Client: The target is the Immunity protein 40 domain-containing protein from Chlamydiota, possibly just one domain of it: MLKQKIKEKIIQKAISLEKYGINDLAWSKEDAKSLINAIMKDEIGILGGDVYKLTLNRLEPLCDNWSCEPIGTGSEEEYYSKSKSESLKYIENYPIQSGEEILFSITFTEKIG

The starting minibinder is: VKFSPEVQNRYLTHLYPVTKKALDYDPNLSPEERAGAREALREYEEEMIALGFDEELAEVRRQ

Co-folded model of the target and the binder:
């Protein structure tokens, strides 16, 4: 129950990229980490993600991204856990300069919310 | 582990724009890397069509 309320709040904090022509949602570094932690025990995996830089009213697509291949992993449970751990590591280690607004989009194995 | 066609399609909808972005914006791709990326996009398109996700393919191509 408490984790579900946290998850719902973080999903509502997503920034829609539709005004920039991208049919996706994105989160700040802190919100993306909180979302992944909130779903850590859920049967949901992360297939990968993309990184964007928001400057003024422009979204800059960076060539930075990560992927968690769904094939070749042991059990689904192992994939769910490993893919979330790898994603947290990528986001945690992503370098953000002072004053930069970096957003992360995340592709899940199923719709979240 | 094998995932459903829907999960595979979601993976492809992640890979396609990432690969296209590299073609569009990465100035350091060699001709060989560019050719490989173009081939990858064709393979992703073929797989999405084979899985029956033509509308999703059209959407990612517009981005």
């Amino acid at each position: 129950m408490l984790k579900q309320k946290i998850k719902e709040k973080i999903i509502q904090k997503a920034i829609s990229l539709e005004k920039y022509g991208i049919n996706d949602l994105a989160w700040s570094k802190e919100d993306a980490k909180s979302l992944i932690n909130a779903i850590m025990k859920d049967e949901i995996g992360i297939l990968g993600g993309d990184v964007y830089k928001l400057t003024l009213n422009r979204l800059e697509p960076l060539c930075d991204n990560w992927s968690c291949e769904p094939i070749g992993t042991g059990s689904e449970e192992e994939y769910y856990s490993k893919s979330k751990s790898e994603s947290l590591k990528y986001i945690e280690n992503y370098p953000i300069q002072s004053g930069e607004e970096i957003l992360f989009s995340i592709t899940f194995t199923e719709k979240i919310g | 582990v094998k995932f459903s066609p829907e999960v595979q399609n979601r993976y492809l909808t992640h890979l396609y724009p990432v690969t296209k972005k590299a073609l569009d914006y990465d100035p350091n791709l060699s001709p060989e890397e560019r050719a490989g990326a173009r081939e990858a996009l064709r393979e992703y398109e073929e797989e999405m069509i084979a899985l029956g996700f033509d509308e999703e393919l059209a959407e990612v191509r517009r981005q």

Consultant: All the structures and outcomes here are model predictions, and none has been tested experimentally.

Client: Binder F3 lies against target P70, E76 and Y79, binder V18 touches target N65, and binder K21 forms a salt bridge with target D50 and contacts P61 and L62. Is F3->L + V18->M + K21->Y expected to keep, gain or lose binding?

Consultant: It is likely to lose a great deal, with no reliable placement on the target. Losing an aromatic ring or the salt bridge could each hurt, but the mutations cannot be judged separately.

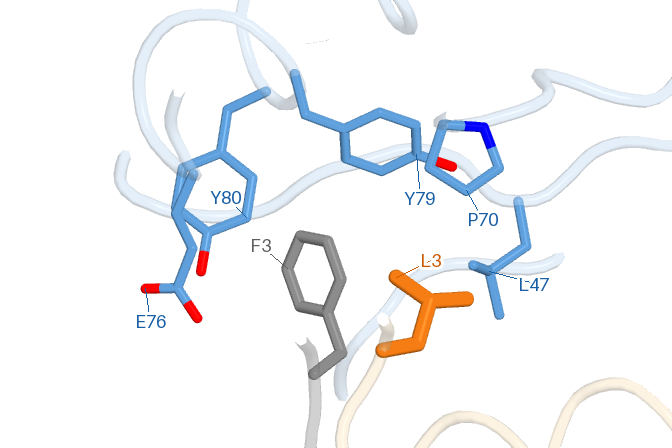
F3->L beside target P70, E76 and Y79, with the old side chain gray, the new one orange and target residues blue. These views use one predicted model apiece and draw its polar contacts as dashes; the text goes by what most predictions agree on, which may be fewer bonds.

Client: Binder V7 rests against target L47 and T109. Is V7->F predicted to bind more weakly than the starting design, or more strongly?

Consultant: Much more weakly, most likely, and its position on the target becomes uncertain. The ring may be too bulky for the space valine fills.

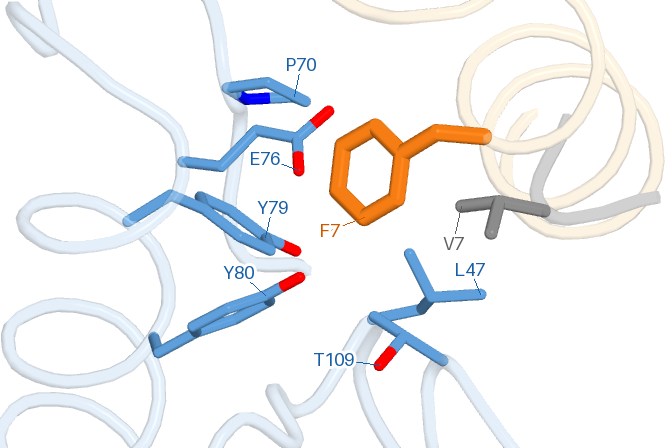
V7->F with target L47, P70, Y79 and T109.

Client: Binder H14 lies over target G48, G49 and T107, and hydrogen-bonds to S67 and the W66 backbone. Is it correct that H14->I is predicted to outperform the starting design?

Consultant: No, it is predicted to underperform badly, without a dependable bound arrangement. Isoleucine cannot make those hydrogen bonds, and its branched shape probably fits over the glycines less well than a flat ring.

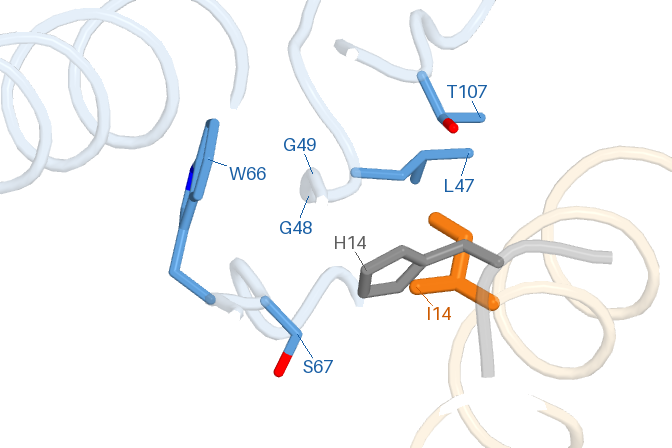
H14->I with target G48, G49, W66, S67 and T107.

Client: Binder Q8 only grazes target P70. Should I expect Q8->E to boost binding?

Consultant: No, expect a steep decline, with no clear binding mode. So marginal a contact does not explain it, though added negative charge might be unwelcome near this acidic part of the target.

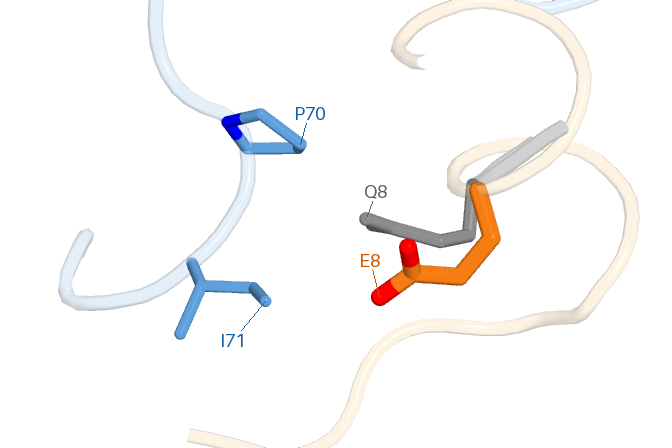
Q8->E, laid onto the earlier design's pose, with target P70 and I71.

Client: Binder K21 pairs with target D50, touches P61 and hydrogen-bonds to the L62 backbone. How does K21->R change predicted affinity?

Consultant: It probably raises it, and this candidate becomes the best design so far. R21 keeps the salt bridge and the P61 contact but not the L62 bond. Elsewhere, binder V1 gains contacts with target P70 and Y79, while binder Y11 leaves target E69. Retaining the positive charge seems to suit D50, but the gain may come from the wider adjustment.

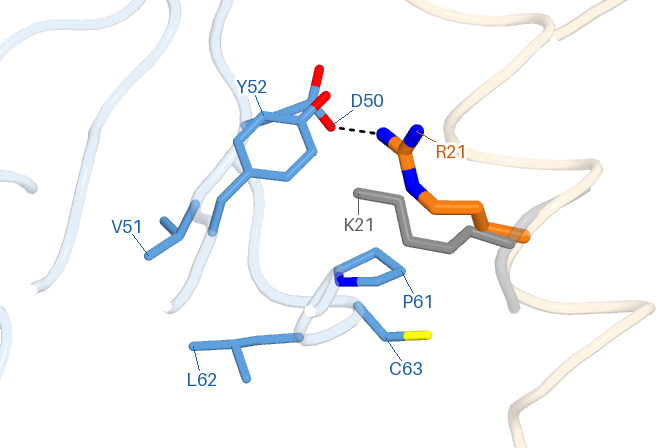
K21->R with target D50, Y52, P61 and L62.

Client: With R21 in place, binder V7 touches target L47 and T109, binder R10 hydrogen-bonds to the target's F108 backbone and touches E110, and binder V18 meets target N65. Is V7->I + R10->F + V18->T expected to keep, gain or lose binding?

Consultant: A heavy loss is likely, and the complex is no longer predicted reliably. Phenylalanine cannot supply the arginine's hydrogen bond, though this candidate alone cannot show which mutation is responsible.

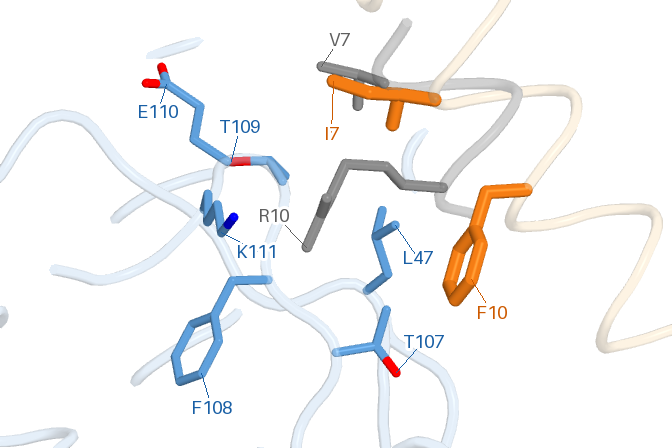
R10->F and V7->I with target L47, F108, T109 and E110.

Client: Binder R10 contacts target F108 and E110, binder Y11 lies on target L47 and P70, and binder R21 meets target D50 and P61. Would the predicted binding of R10->D + Y11->F + R21->N be weaker than that of the best design so far, or stronger?

Consultant: Far weaker, most likely, with no trustworthy placement. It puts a negative charge near target E110 and removes the partner of D50. Both are plausible causes, and the loss of the tyrosine hydroxyl cannot be assessed apart from them.

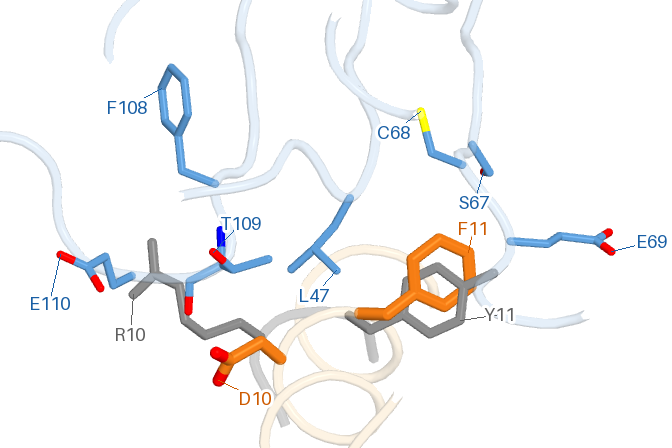
Y11->F and R10->D, laid onto the earlier design's pose, with target L47, E69, F108 and E110.

Client: Binder V7 still sits against target L47 and T109. Is it correct that V7->T is expected to outperform the best design so far?

Consultant: No, it is predicted to underperform. T7 keeps T109 but loses L47, and the contacts of binder V1 shift. Threonine is about valine's size, so the likely trouble is a hydroxyl replacing a methyl beside a hydrophobic leucine.

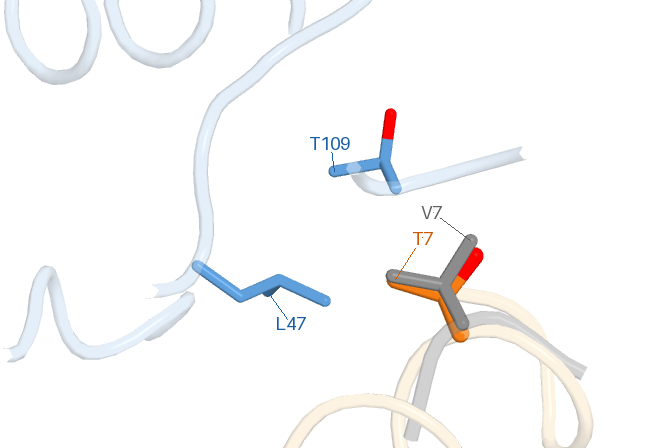
V7->T with target L47 and T109.

Client: Binder V18 touches target N65. Should I expect V18->I to boost binding?

Consultant: No, expect about the same binding, so the best design so far stays. I18 still meets N65. Binder F3 gains contacts with target E76 and Y80, while binder V1 loses P70 and Y79. There seems to be room for an extra carbon, with no clear benefit.

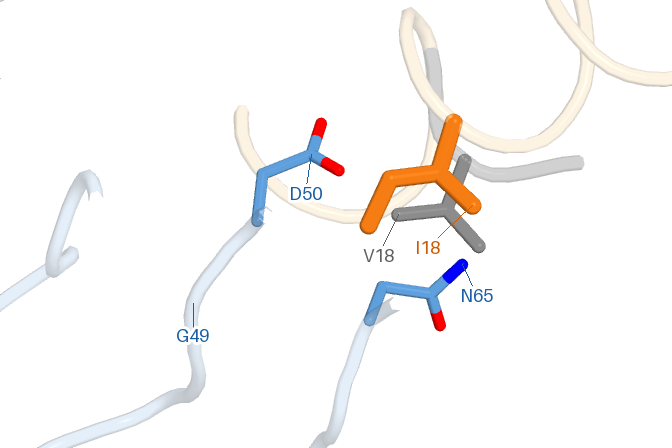
V18->I with target G49, D50 and N65.

Client: Binder R10 hydrogen-bonds to the target's F108 backbone and lies along E110. How does R10->F alone change modelled affinity?

Consultant: It probably lowers it sharply, leaving the binding mode unresolved. This mutation could by itself account for the earlier decline with V7->I + R10->F + V18->T. The site appears to favor a long, positive hydrogen-bond donor over a hydrophobic ring.

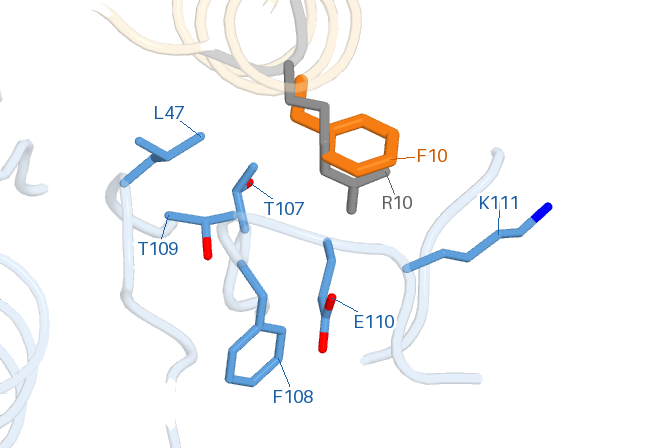
R10->F with target F108, T109, E110 and K111.

Client: Binder N9 and D26 have no consistent target contact, and binder V18 touches target N65. Is N9->F + V18->I + D26->N expected to keep, gain or lose binding?

Consultant: It is likely to gain, and all three mutations enter the best design so far. F9 makes no lasting contact, I18 stays on N65, and N26 brushes target C63. Binder V1 moves its backbone hydrogen bonds from target P70 and T73 to G72 and G74. V18->I alone changed little, which suggests a contribution from the others, perhaps through removing a negative charge, but neither is isolated.

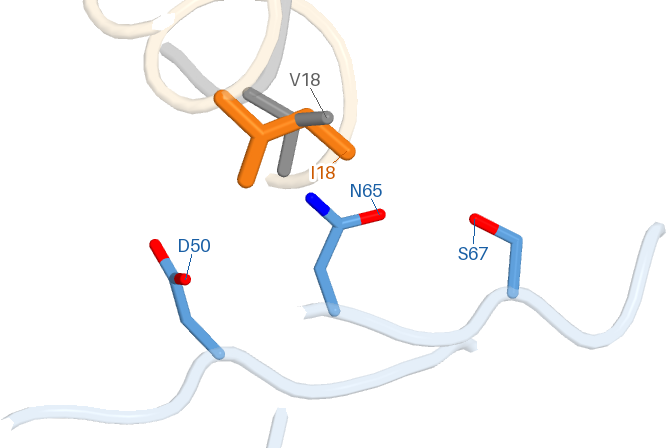
V18->I with target D50, N65 and S67.

Client: Binder P17, in the first helix, has no regular contact with the target. Is P17->L predicted to bind more weakly than the best design so far, or more strongly?

Consultant: More strongly, most likely, so it is carried forward. L17 makes no steady contact either, and binder R21 loses target P61, so contacts do not explain the gain. Proline disrupts helical hydrogen bonding, and leucine may steady the helix that presents binder H14, I18 and R21.

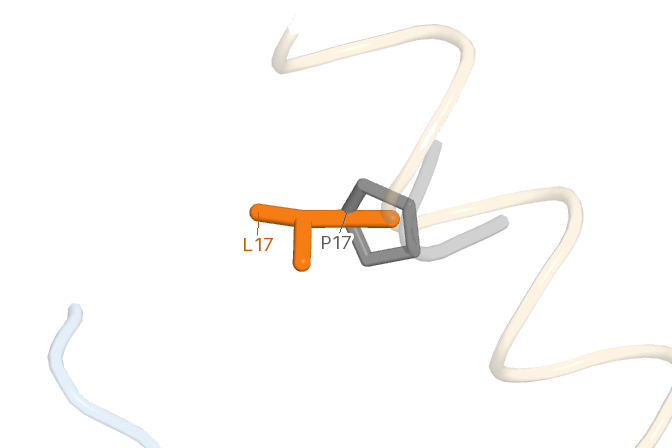
P17->L, with no target residue close enough to be drawn.

Client: Binder R21 now has a salt bridge with target D50 and a hydrogen bond to Y52. Is it correct that R21->K is expected to outperform the best design so far?

Consultant: No, predicted binding is on par, and R21 stays. K21 keeps both interactions and also leans on Y52, while binder I18 loses contact with D50. Either positive residue seems to serve here, so arginine's earlier advantage may depend on the surrounding sequence.

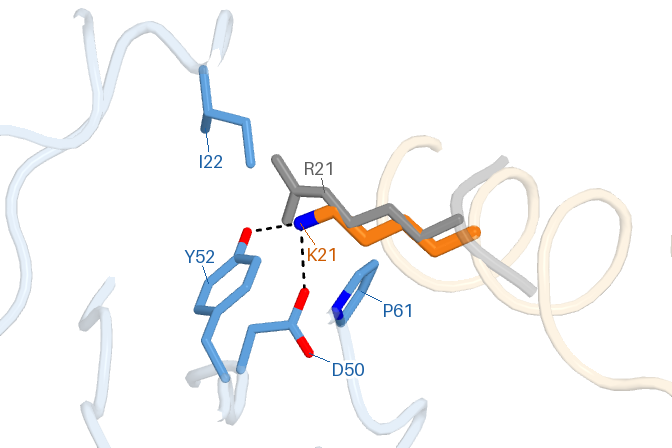
R21->K with target D50, Y52 and P61.

Client: Binder R10 contacts target F108 and E110, binder Y11 covers target L47, E69 and P70, and binder L15 just reaches target S67. Should I expect R10->F + Y11->I + L15->H to boost binding?

Consultant: No, expect a large decline, with no convincing complex. R10->F was already very costly on its own, so this says little about the other two mutations.

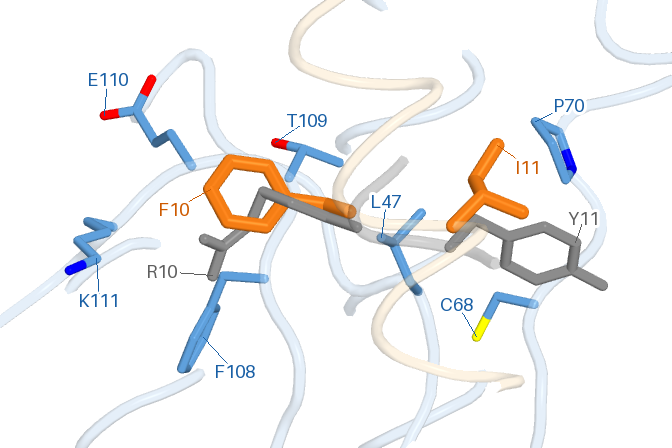
R10->F and Y11->I with target L47, P70, F108 and E110.

Client: Binder Y11 spans target L47, E69 and P70. How does Y11->L change computed affinity?

Consultant: It probably lowers it. L11 reaches only L47, binder F3 loses target E76, and the backbone bonds of binder V1 rearrange. Leucine keeps the hydrophobic contact but apparently lacks the reach and breadth of tyrosine.

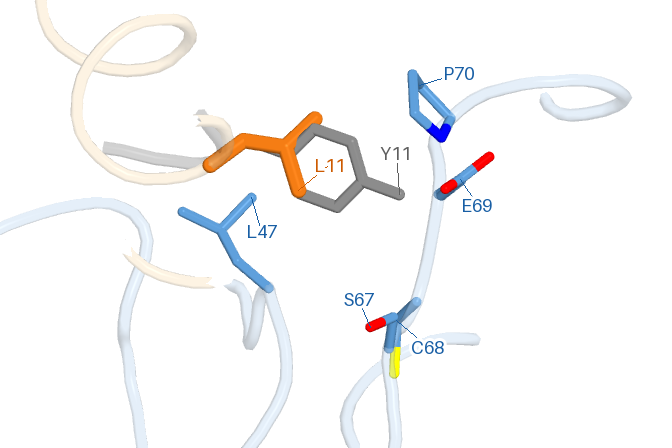
Y11->L with target L47, E69 and P70.

Client: In the best design so far, binder V7 touches just target T109. Is V7->L expected to keep, gain or lose binding?

Consultant: It is predicted to lose binding. L7 reaches target L47 and P70 as well as T109, but binder H14 loses target T107. The larger side chain may nudge the helix out of place, consistent with phenylalanine's poor showing here. More contacts need not mean a better fit.

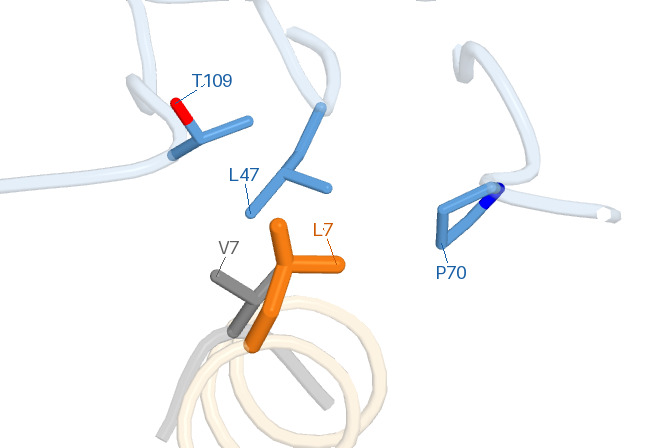
V7->L with target L47, P70 and T109.

Client: Which design is best overall?

Consultant: The one carrying N9->F + P17->L + V18->I + K21->R + D26->N. It is predicted to bind far better than the start, with a confidently modelled interface: VKFSPEVQFRYLTHLYLITKRALDYNPNLSPEERAGAREALREYEEEMIALGFDEELAEVRRQ

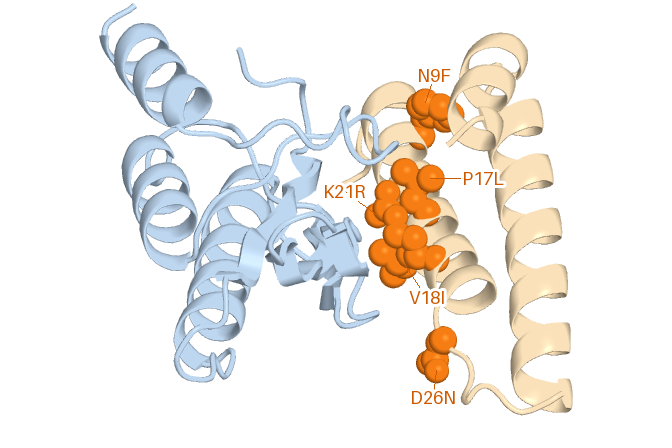
The final complex, with the target pale blue, the binder pale orange and the side chains that differ from the start as orange spheres.

Client: What does this target want from a binder?

Consultant: The predictions favor an interface carried by the binder's first helix and the loop before it. In that loop, the V1 backbone bonds to target G72 and G74, and F3 lies against target P70, E76, Y79 and Y80, though neither is varied alone. Along the helix, they favor small, hydrophobic valine at 7 by target T109, arginine at 10 for target F108 and E110, and tyrosine at 11 across target L47, E69 and P70. They also favor histidine at 14 for bonds to target W66 and S67, valine or isoleucine at 18 by target N65, and arginine or lysine at 21 for target D50. Leucine is preferred to proline at 17, even without a contact.

On the same predictions, avoid larger or polar replacements at binder position 7, glutamate at 8, phenylalanine at 10, leucine at 11 and isoleucine at 14. Removing the positive charge at 21 also looks risky, although that appears only alongside other mutations.